# Side-chain replacements in a minibinder against a Burkholderia acyltransferase

The target was an acyltransferase from Burkholderia.

Target sequence: MNDTTPESDSIGTQPHPGYWTETDAASSKFGSIGHNVRIAKNCTLIGMHNIHIGDFVTIDGPTILCATVGRISIGRNAQIAAGCHLSGLGGIDIGDFCQLSPGVHIYSSDDDTSDALFGRVPKPLSKGDNAPVRIGRYVVIDAYSVVLPGCDIGDGASIKSMTLVTTSLAPWTIHAGVPAALVGTRSQRFLGANDSVSQENPQ

Starting binder sequence: SERERLERREEEGLTAGFRELLRNLEAGRHLTFEEALDIFRRRLREKLPGASEEEVERLIEKNRRPIRALYRVIERLYVRYGLA

All structures and binding outcomes described here came from prediction, and none was measured.

## F18M

The starting design served as the first template. Its Phe18, in helix 1, lay against target Met162 and was replaced with methionine. Given this replacement, the binder was predicted to bind far worse. No reliable bound arrangement was obtained, so new contacts could not be assigned. Methionine is hydrophobic but flexible, and it may have lacked the broad, rigid surface that a ring offered to target Met162.

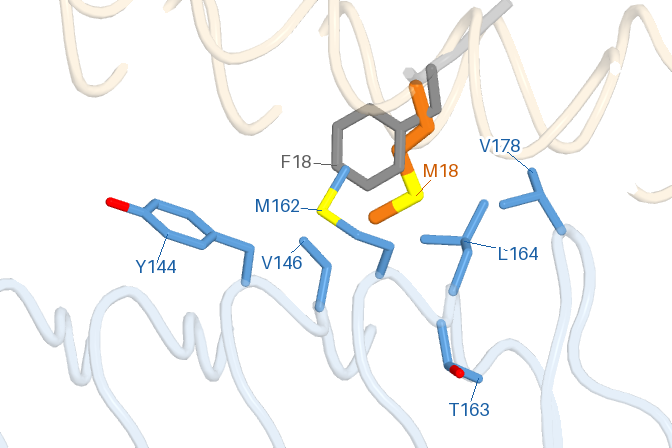
F18M near target Tyr144, Met162 and Val178, with the old side chain in gray, the new one in orange and target residues in blue. These views use one predicted model apiece and draw its polar contacts as dashes; the text counts only contacts that most of the models share.

## L14Y

Binder Leu14, in helix 1, touched target Val178 and was changed to tyrosine. Predicted binding moved sharply downward, and the mutant could not be placed on the target with confidence. A compact aliphatic side chain suits a valine partner, and the longer, polar-tipped ring was perhaps difficult to accommodate against this target loop.

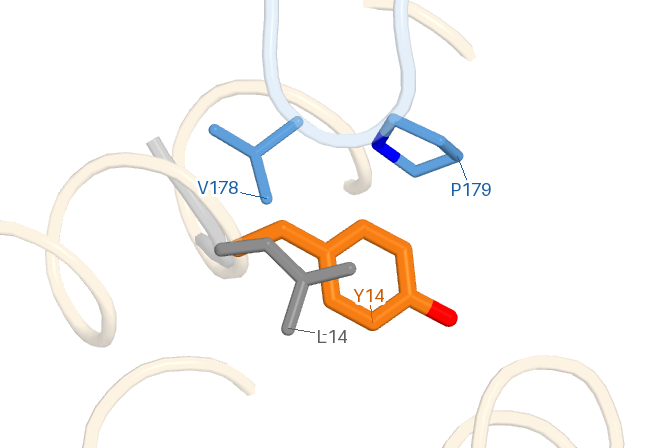
L14Y beside target Val178 and Pro179.

## R19F, R65K and L70W

In the template, Arg19 of helix 1 rested on target Met162. In helix 3, Arg65 formed salt bridges with target Asp110 and Asp129, and Leu70 met target Leu164. With phenylalanine, lysine and tryptophan at these respective positions, the binder's modelled hold was far weaker. No dependable complex emerged. The bulky tryptophan may have crowded the surface around target Leu164, but its effect could not be separated from the others.

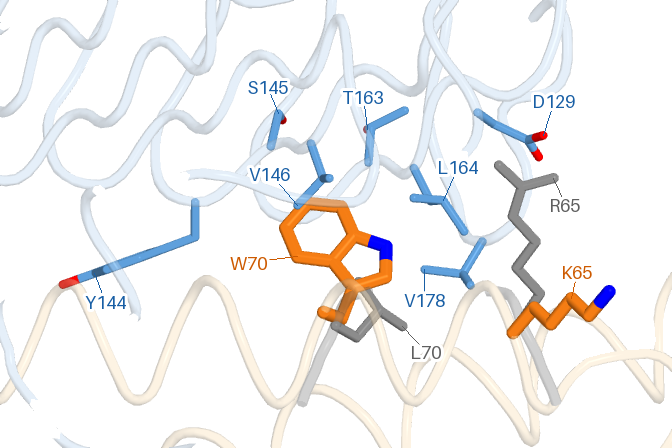
L70W and R65K overlaid on the template's pose, with target Asp129, Val146 and Leu164.

## R65G, V73G and R76K

This mutant altered helix 3 alone. Glycine replaced both the salt-bridging Arg65 and Val73, which contacted target His105 and Val146. Lysine replaced Arg76, which lay against target His85 and Tyr107, hydrogen-bonded to that tyrosine and paired with target Asp115. In the template, the combination appeared highly unfavorable to predicted binding. The binder's position was left uncertain. Glycine removes packing surface and tends to destabilize helices, and either effect could have contributed.

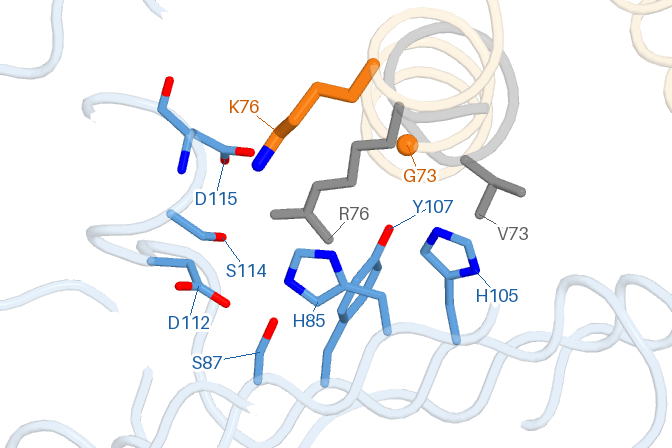
R76K and V73G overlaid on the template's pose, with target His85, His105, Tyr107 and Asp115.

## T15W

Binder Thr15, in helix 1, hydrogen-bonded to the backbone of target Val178 and was exchanged for tryptophan. The replacement greatly reduced predicted affinity, leaving no trustworthy model of the contacts. Threonine probably sat close to the target's main chain, where an indole would have had little room and could not easily have reproduced the bond.

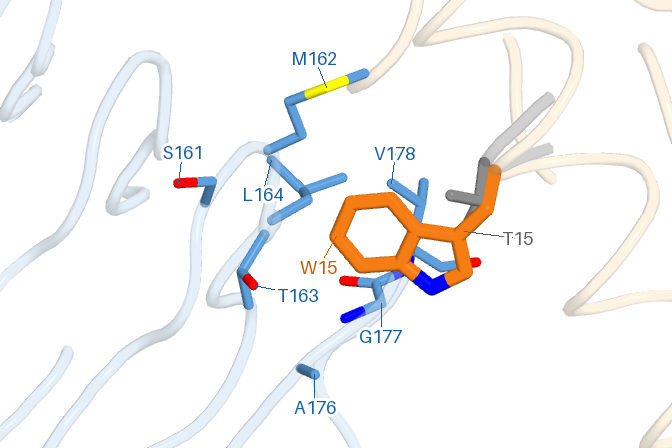
T15W overlaid on the template's pose, with target Met162, Gly177 and Val178.

## F18E

Binder Phe18, the helix 1 partner of target Met162, was replaced with glutamate. As a result, computed affinity decreased steeply, and no convincing binding mode was found. The replacement removed the ring and presumably put a charge against a nonpolar surface. Together with F18M, it suggested a preference for an aromatic residue here.

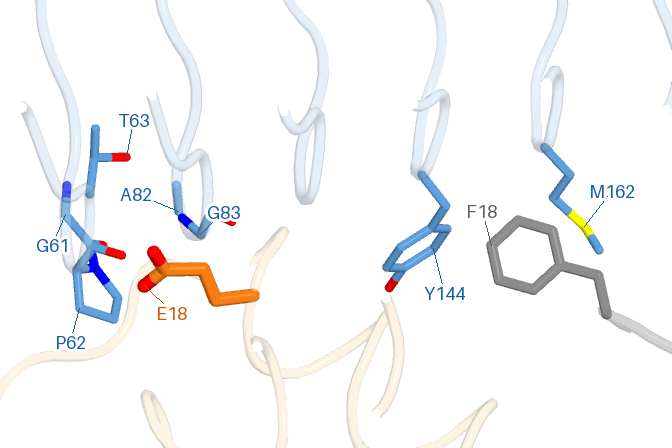
F18E overlaid on the template's pose, with target residues including Tyr144 and Met162.

## E11L, R65N and R76Q

Binder Glu11, in helix 1, only grazed the target loop from Ala176 to Pro179 and became leucine. Arg65 and Arg76 of helix 3, both paired with target aspartates, became asparagine and glutamine. With these replacements, the binder was expected to bind far worse. Its contacts could not be established. Neutral amides cannot form salt bridges, which offered one possible explanation, although no replacement was tested alone.

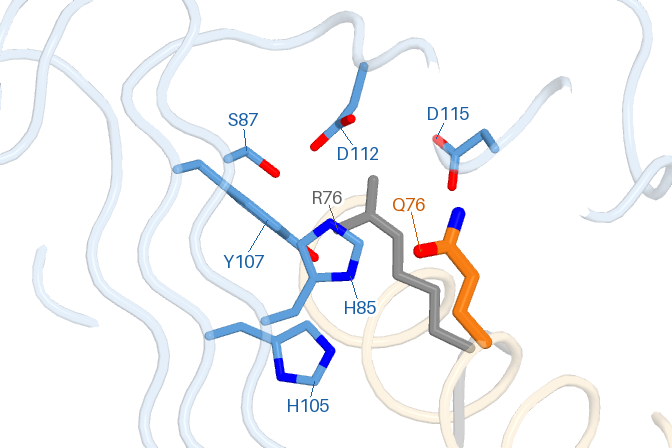
R76Q overlaid on the template's pose, with target His85, Tyr107 and Asp115.

## E11R

Binder Glu11, with its marginal contact to the target's Ala176 to Pro179 loop, was changed to arginine. The direction of predicted binding was strongly upward, and this mutant became the template.

Arg11 lay along target Gly177 and Ala181 and hydrogen-bonded to the backbone of Pro179. Elsewhere, binder Phe18 gained contact with target Val178, while binder Pro66 lost contact with target Leu164. Arginine can reach farther than glutamate and donate a hydrogen bond to a backbone carbonyl, which probably helped secure helix 1 to this loop.

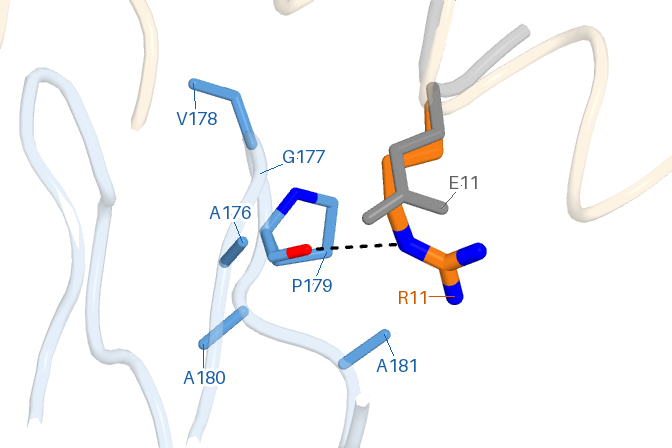
E11R beside the target segment from Ala176 to Ala181.

## L14F, F18L and L22F

Leucine and phenylalanine were interchanged along helix 1. Binder Leu14 had touched target Val178, Phe18 had touched Met162 and Val178, and Leu22 had touched Tyr144 and Met162. The mutant's predicted grip was much weaker than that of the Arg11 template, and it had no well-defined placement. All the positions remained hydrophobic, so the loss suggested that side-chain shape and the distribution of bulk mattered on this face.

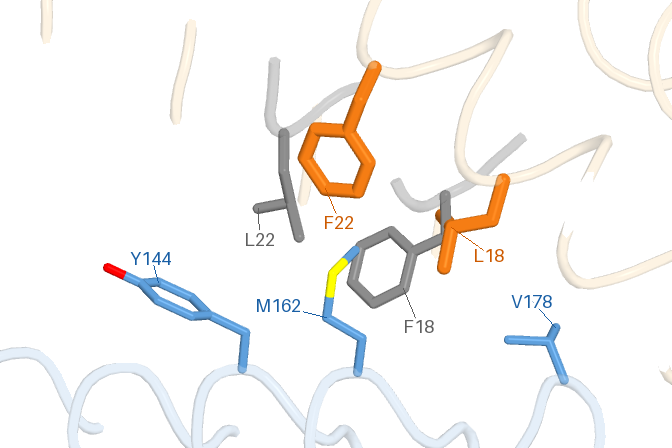
F18L and L22F with target Tyr144, Met162 and Val178.

## R72Y

Binder Arg72, in helix 3, hydrogen-bonded to the backbone of target Asp110 and formed salt bridges with Asp111 and Asp115. Placing tyrosine there seemed very unfavorable to computed binding.

Tyr72 settled against target Ser114 and Phe118, and binder Glu75 also reached Phe118, while binder Arg76 lost its salt bridge to target Asp115. The added packing apparently did not compensate for removing a positive charge from beside this acidic stretch.

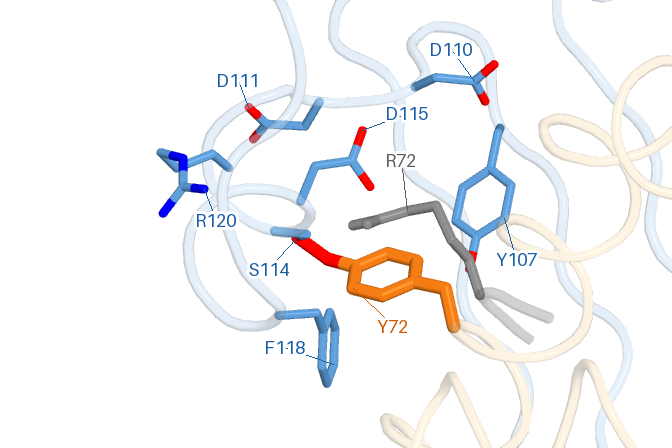
R72Y with target Asp110, Asp111, Ser114, Asp115 and Phe118.

## L14I, T15F and V79F

Leu14 and Thr15 of helix 1 both contacted target Val178, with the threonine also bonding to its backbone, and Val79 of helix 3 touched target Phe118. Replacing them with isoleucine, phenylalanine and phenylalanine, respectively, markedly reduced predicted affinity.

Ile14 still met target Val178, Phe15 spread over target Met162, Gly177 and Val178, and Phe79 lay against target Arg120. However, binder positions 11 and 15 both lost their hydrogen bonds to the target backbone, and Phe18 parted from target Val178. As with T15W, a large ring at position 15 may have disturbed the fit to the loop.

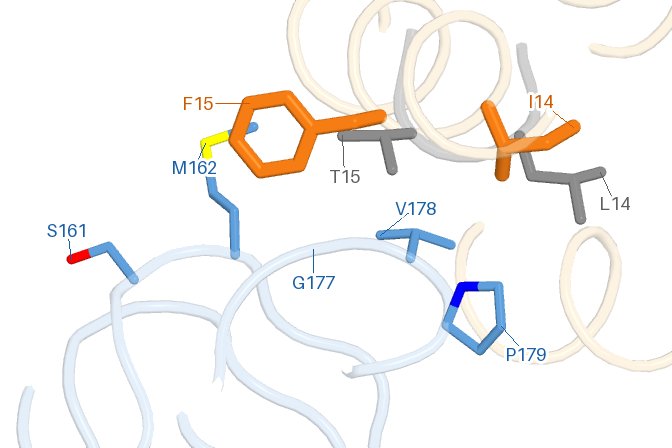
T15F and L14I with target Met162, Gly177, Val178 and Pro179.

## R76D

Binder Arg76 lay against target His85 and Tyr107, hydrogen-bonded to Tyr107 and the Asp110 backbone, and paired with Asp115. Aspartate shortened this helix 3 side chain and reversed its charge. Predicted affinity increased as a result, and R76D joined E11R in the template.

The binder shifted, and Asp76 hydrogen-bonded to target His85 and His105. Binder Arg72 lost its salt bridge to target Asp115, and Val79 left target Phe118. A short carboxylate able to accept hydrogen bonds probably suited the histidine pair well enough to outweigh those losses.

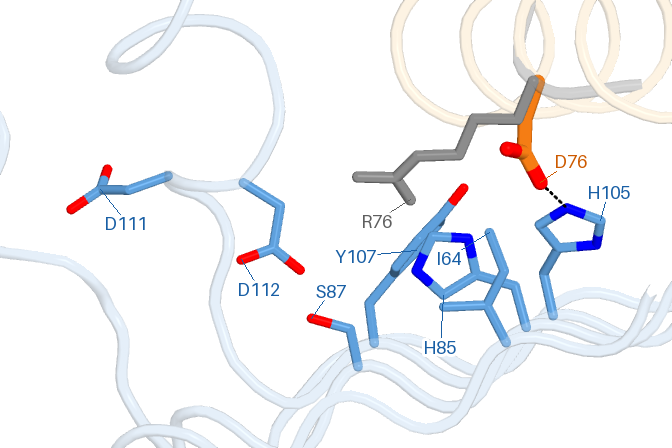
R76D with target His85, His105 and Tyr107.

## T15V, F18V and R72H

Valine replaced both binder Thr15, which bonded to the backbone of target Val178, and Phe18, which covered target Met162 and Val178. Histidine replaced Arg72, by then in a salt bridge with target Asp112. Given this set, the binder was predicted to bind far less well. No credible complex was available to inspect. The loss of a hydroxyl, an aromatic ring or a full positive charge could each have been responsible.

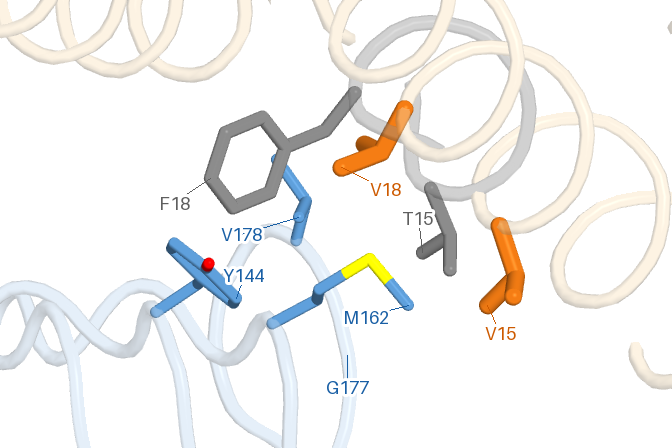
F18V and T15V with target Tyr144, Met162, Gly177 and Val178.

## R11L, R80V and Y81F

Binder Arg11 bonded to the backbone of target Pro179. Near the end of helix 3, Arg80 hydrogen-bonded to target His105 and the backbones of Pro62, Gly83 and Cys84, while Tyr81 bonded to the Gly83 backbone. The three binder residues became leucine, valine and phenylalanine, respectively. Modelled binding went steeply downward.

The binder shifted. Leu11 touched target Gly177, and Val80 and Phe81 still met target Pro62 and Gly83, but none kept its hydrogen bonds. Binder Thr15 and Asp76 also lost their bonds to target Val178 and His105, respectively. Despite some new contacts elsewhere, nonpolar packing seemed a poor substitute for these polar groups taken together.

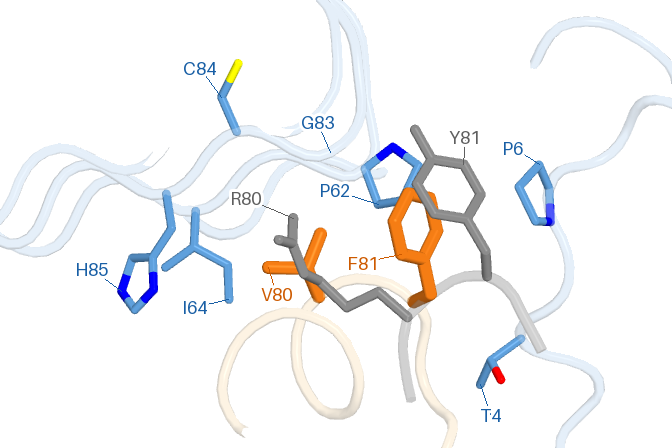
R80V and Y81F with target Pro62, Ile64, Gly83 and Cys84.

## F18Y, R19A and A69I

In helix 1, Phe18 contacted target Met162 and Val178, and Arg19 contacted Met162. Ala69 of helix 3 scarcely reached target Leu148. With tyrosine, alanine and isoleucine at these respective positions, the binder's predicted hold was stronger, and all three were carried into the template.

Tyr18 kept the earlier ring contacts, added packing against target Tyr144 and hydrogen-bonded to its backbone. Ala19 still touched target Met162, and Ile69 reached target Thr113 and Leu148, although binder Leu70 left target Leu164. The added hydroxyl and the fuller side chain at position 69 were both plausible contributors, but neither was isolated.

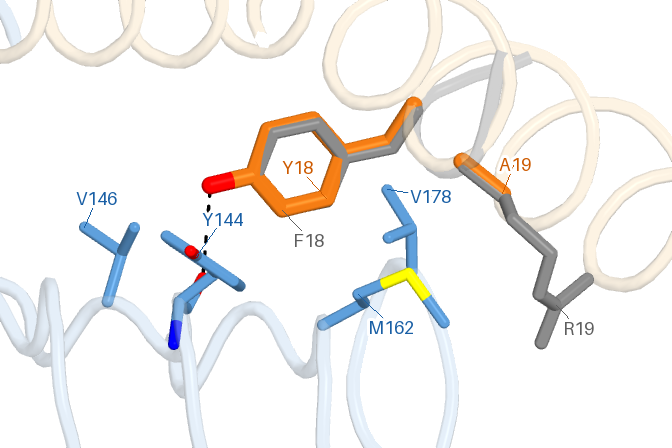
F18Y and R19A with target Tyr144, Met162 and Val178, the earlier binder being overlaid on the mutant's pose.

## Y18L, R65H and L77Y

Leucine replaced binder Tyr18, which engaged target Tyr144, Met162 and Val178. In helix 3, histidine replaced Arg65, which only brushed target Thr113 and Ser114, and tyrosine replaced Leu77, which met target His105 and Tyr144. The set appeared strongly unfavorable to predicted binding.

Leu18 retained only target Met162. His65 remained peripheral, Tyr77 lay against target Gly103 and Tyr144, and binder Arg72 gained contact with target Phe118. Loss of the ring at position 18 was a likely cause, consistent with earlier mutants, although the other replacements may have contributed.

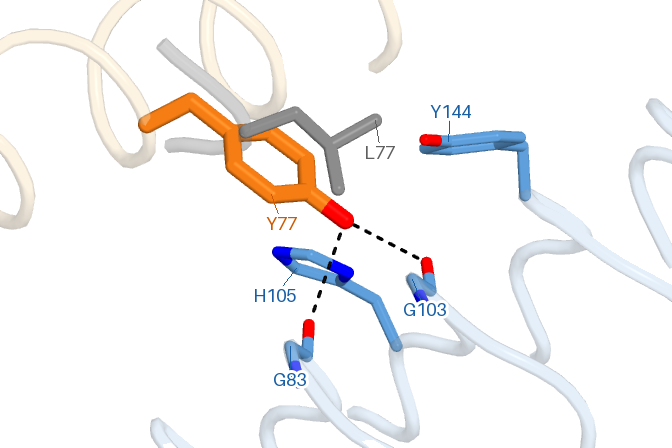
L77Y with target Gly83, Gly103, His105 and Tyr144.

## Final design and interface preferences

The best design carried E11R, F18Y, R19A, A69I and R76D. It was predicted to bind far better than the start, with a confidently modelled interface.

Final binder sequence: SERERLERREREGLTAGYAELLRNLEAGRHLTFEEALDIFRRRLREKLPGASEEEVERLIEKNRRPIRILYRVIEDLYVRYGLA

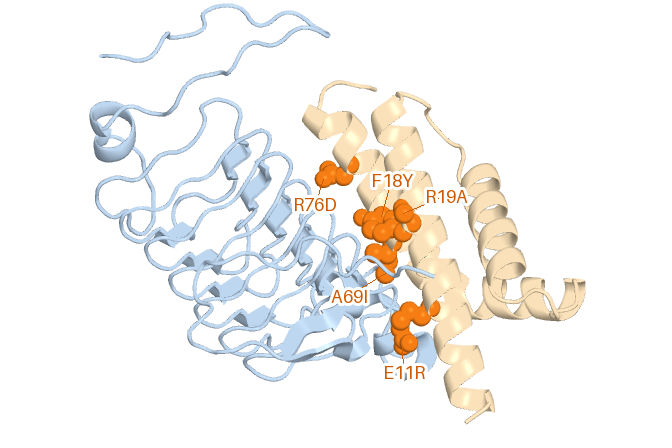
The final complex, with the target in pale blue, the binder in pale orange and side chains that differ from the start as orange spheres.

On binder helix 1, the predictions favored arginine at position 11 and a small threonine at 15, both bonding to the backbone of the target loop around Val178. They also favored an aromatic residue at 18 over target Met162, with tyrosine additionally reaching the Tyr144 backbone. Leucines at 14 and 22 completed this face.

On helix 3, they favored aspartate at 76 for target His85 and His105, and arginine at 72 beside the acidic loop. Aliphatic residues at 69, 70, 73 and 77 supplied packing, and Arg80 and Tyr81 covered the area around target Pro62, although these positions were varied only in combination.

The predictions argued against bulky rings at binder positions 14 and 15, a nonaromatic residue at 18 and tyrosine at 72. With less certainty, they also disfavored glycines within helix 3 and the joint removal of polar groups from positions 11, 80 and 81.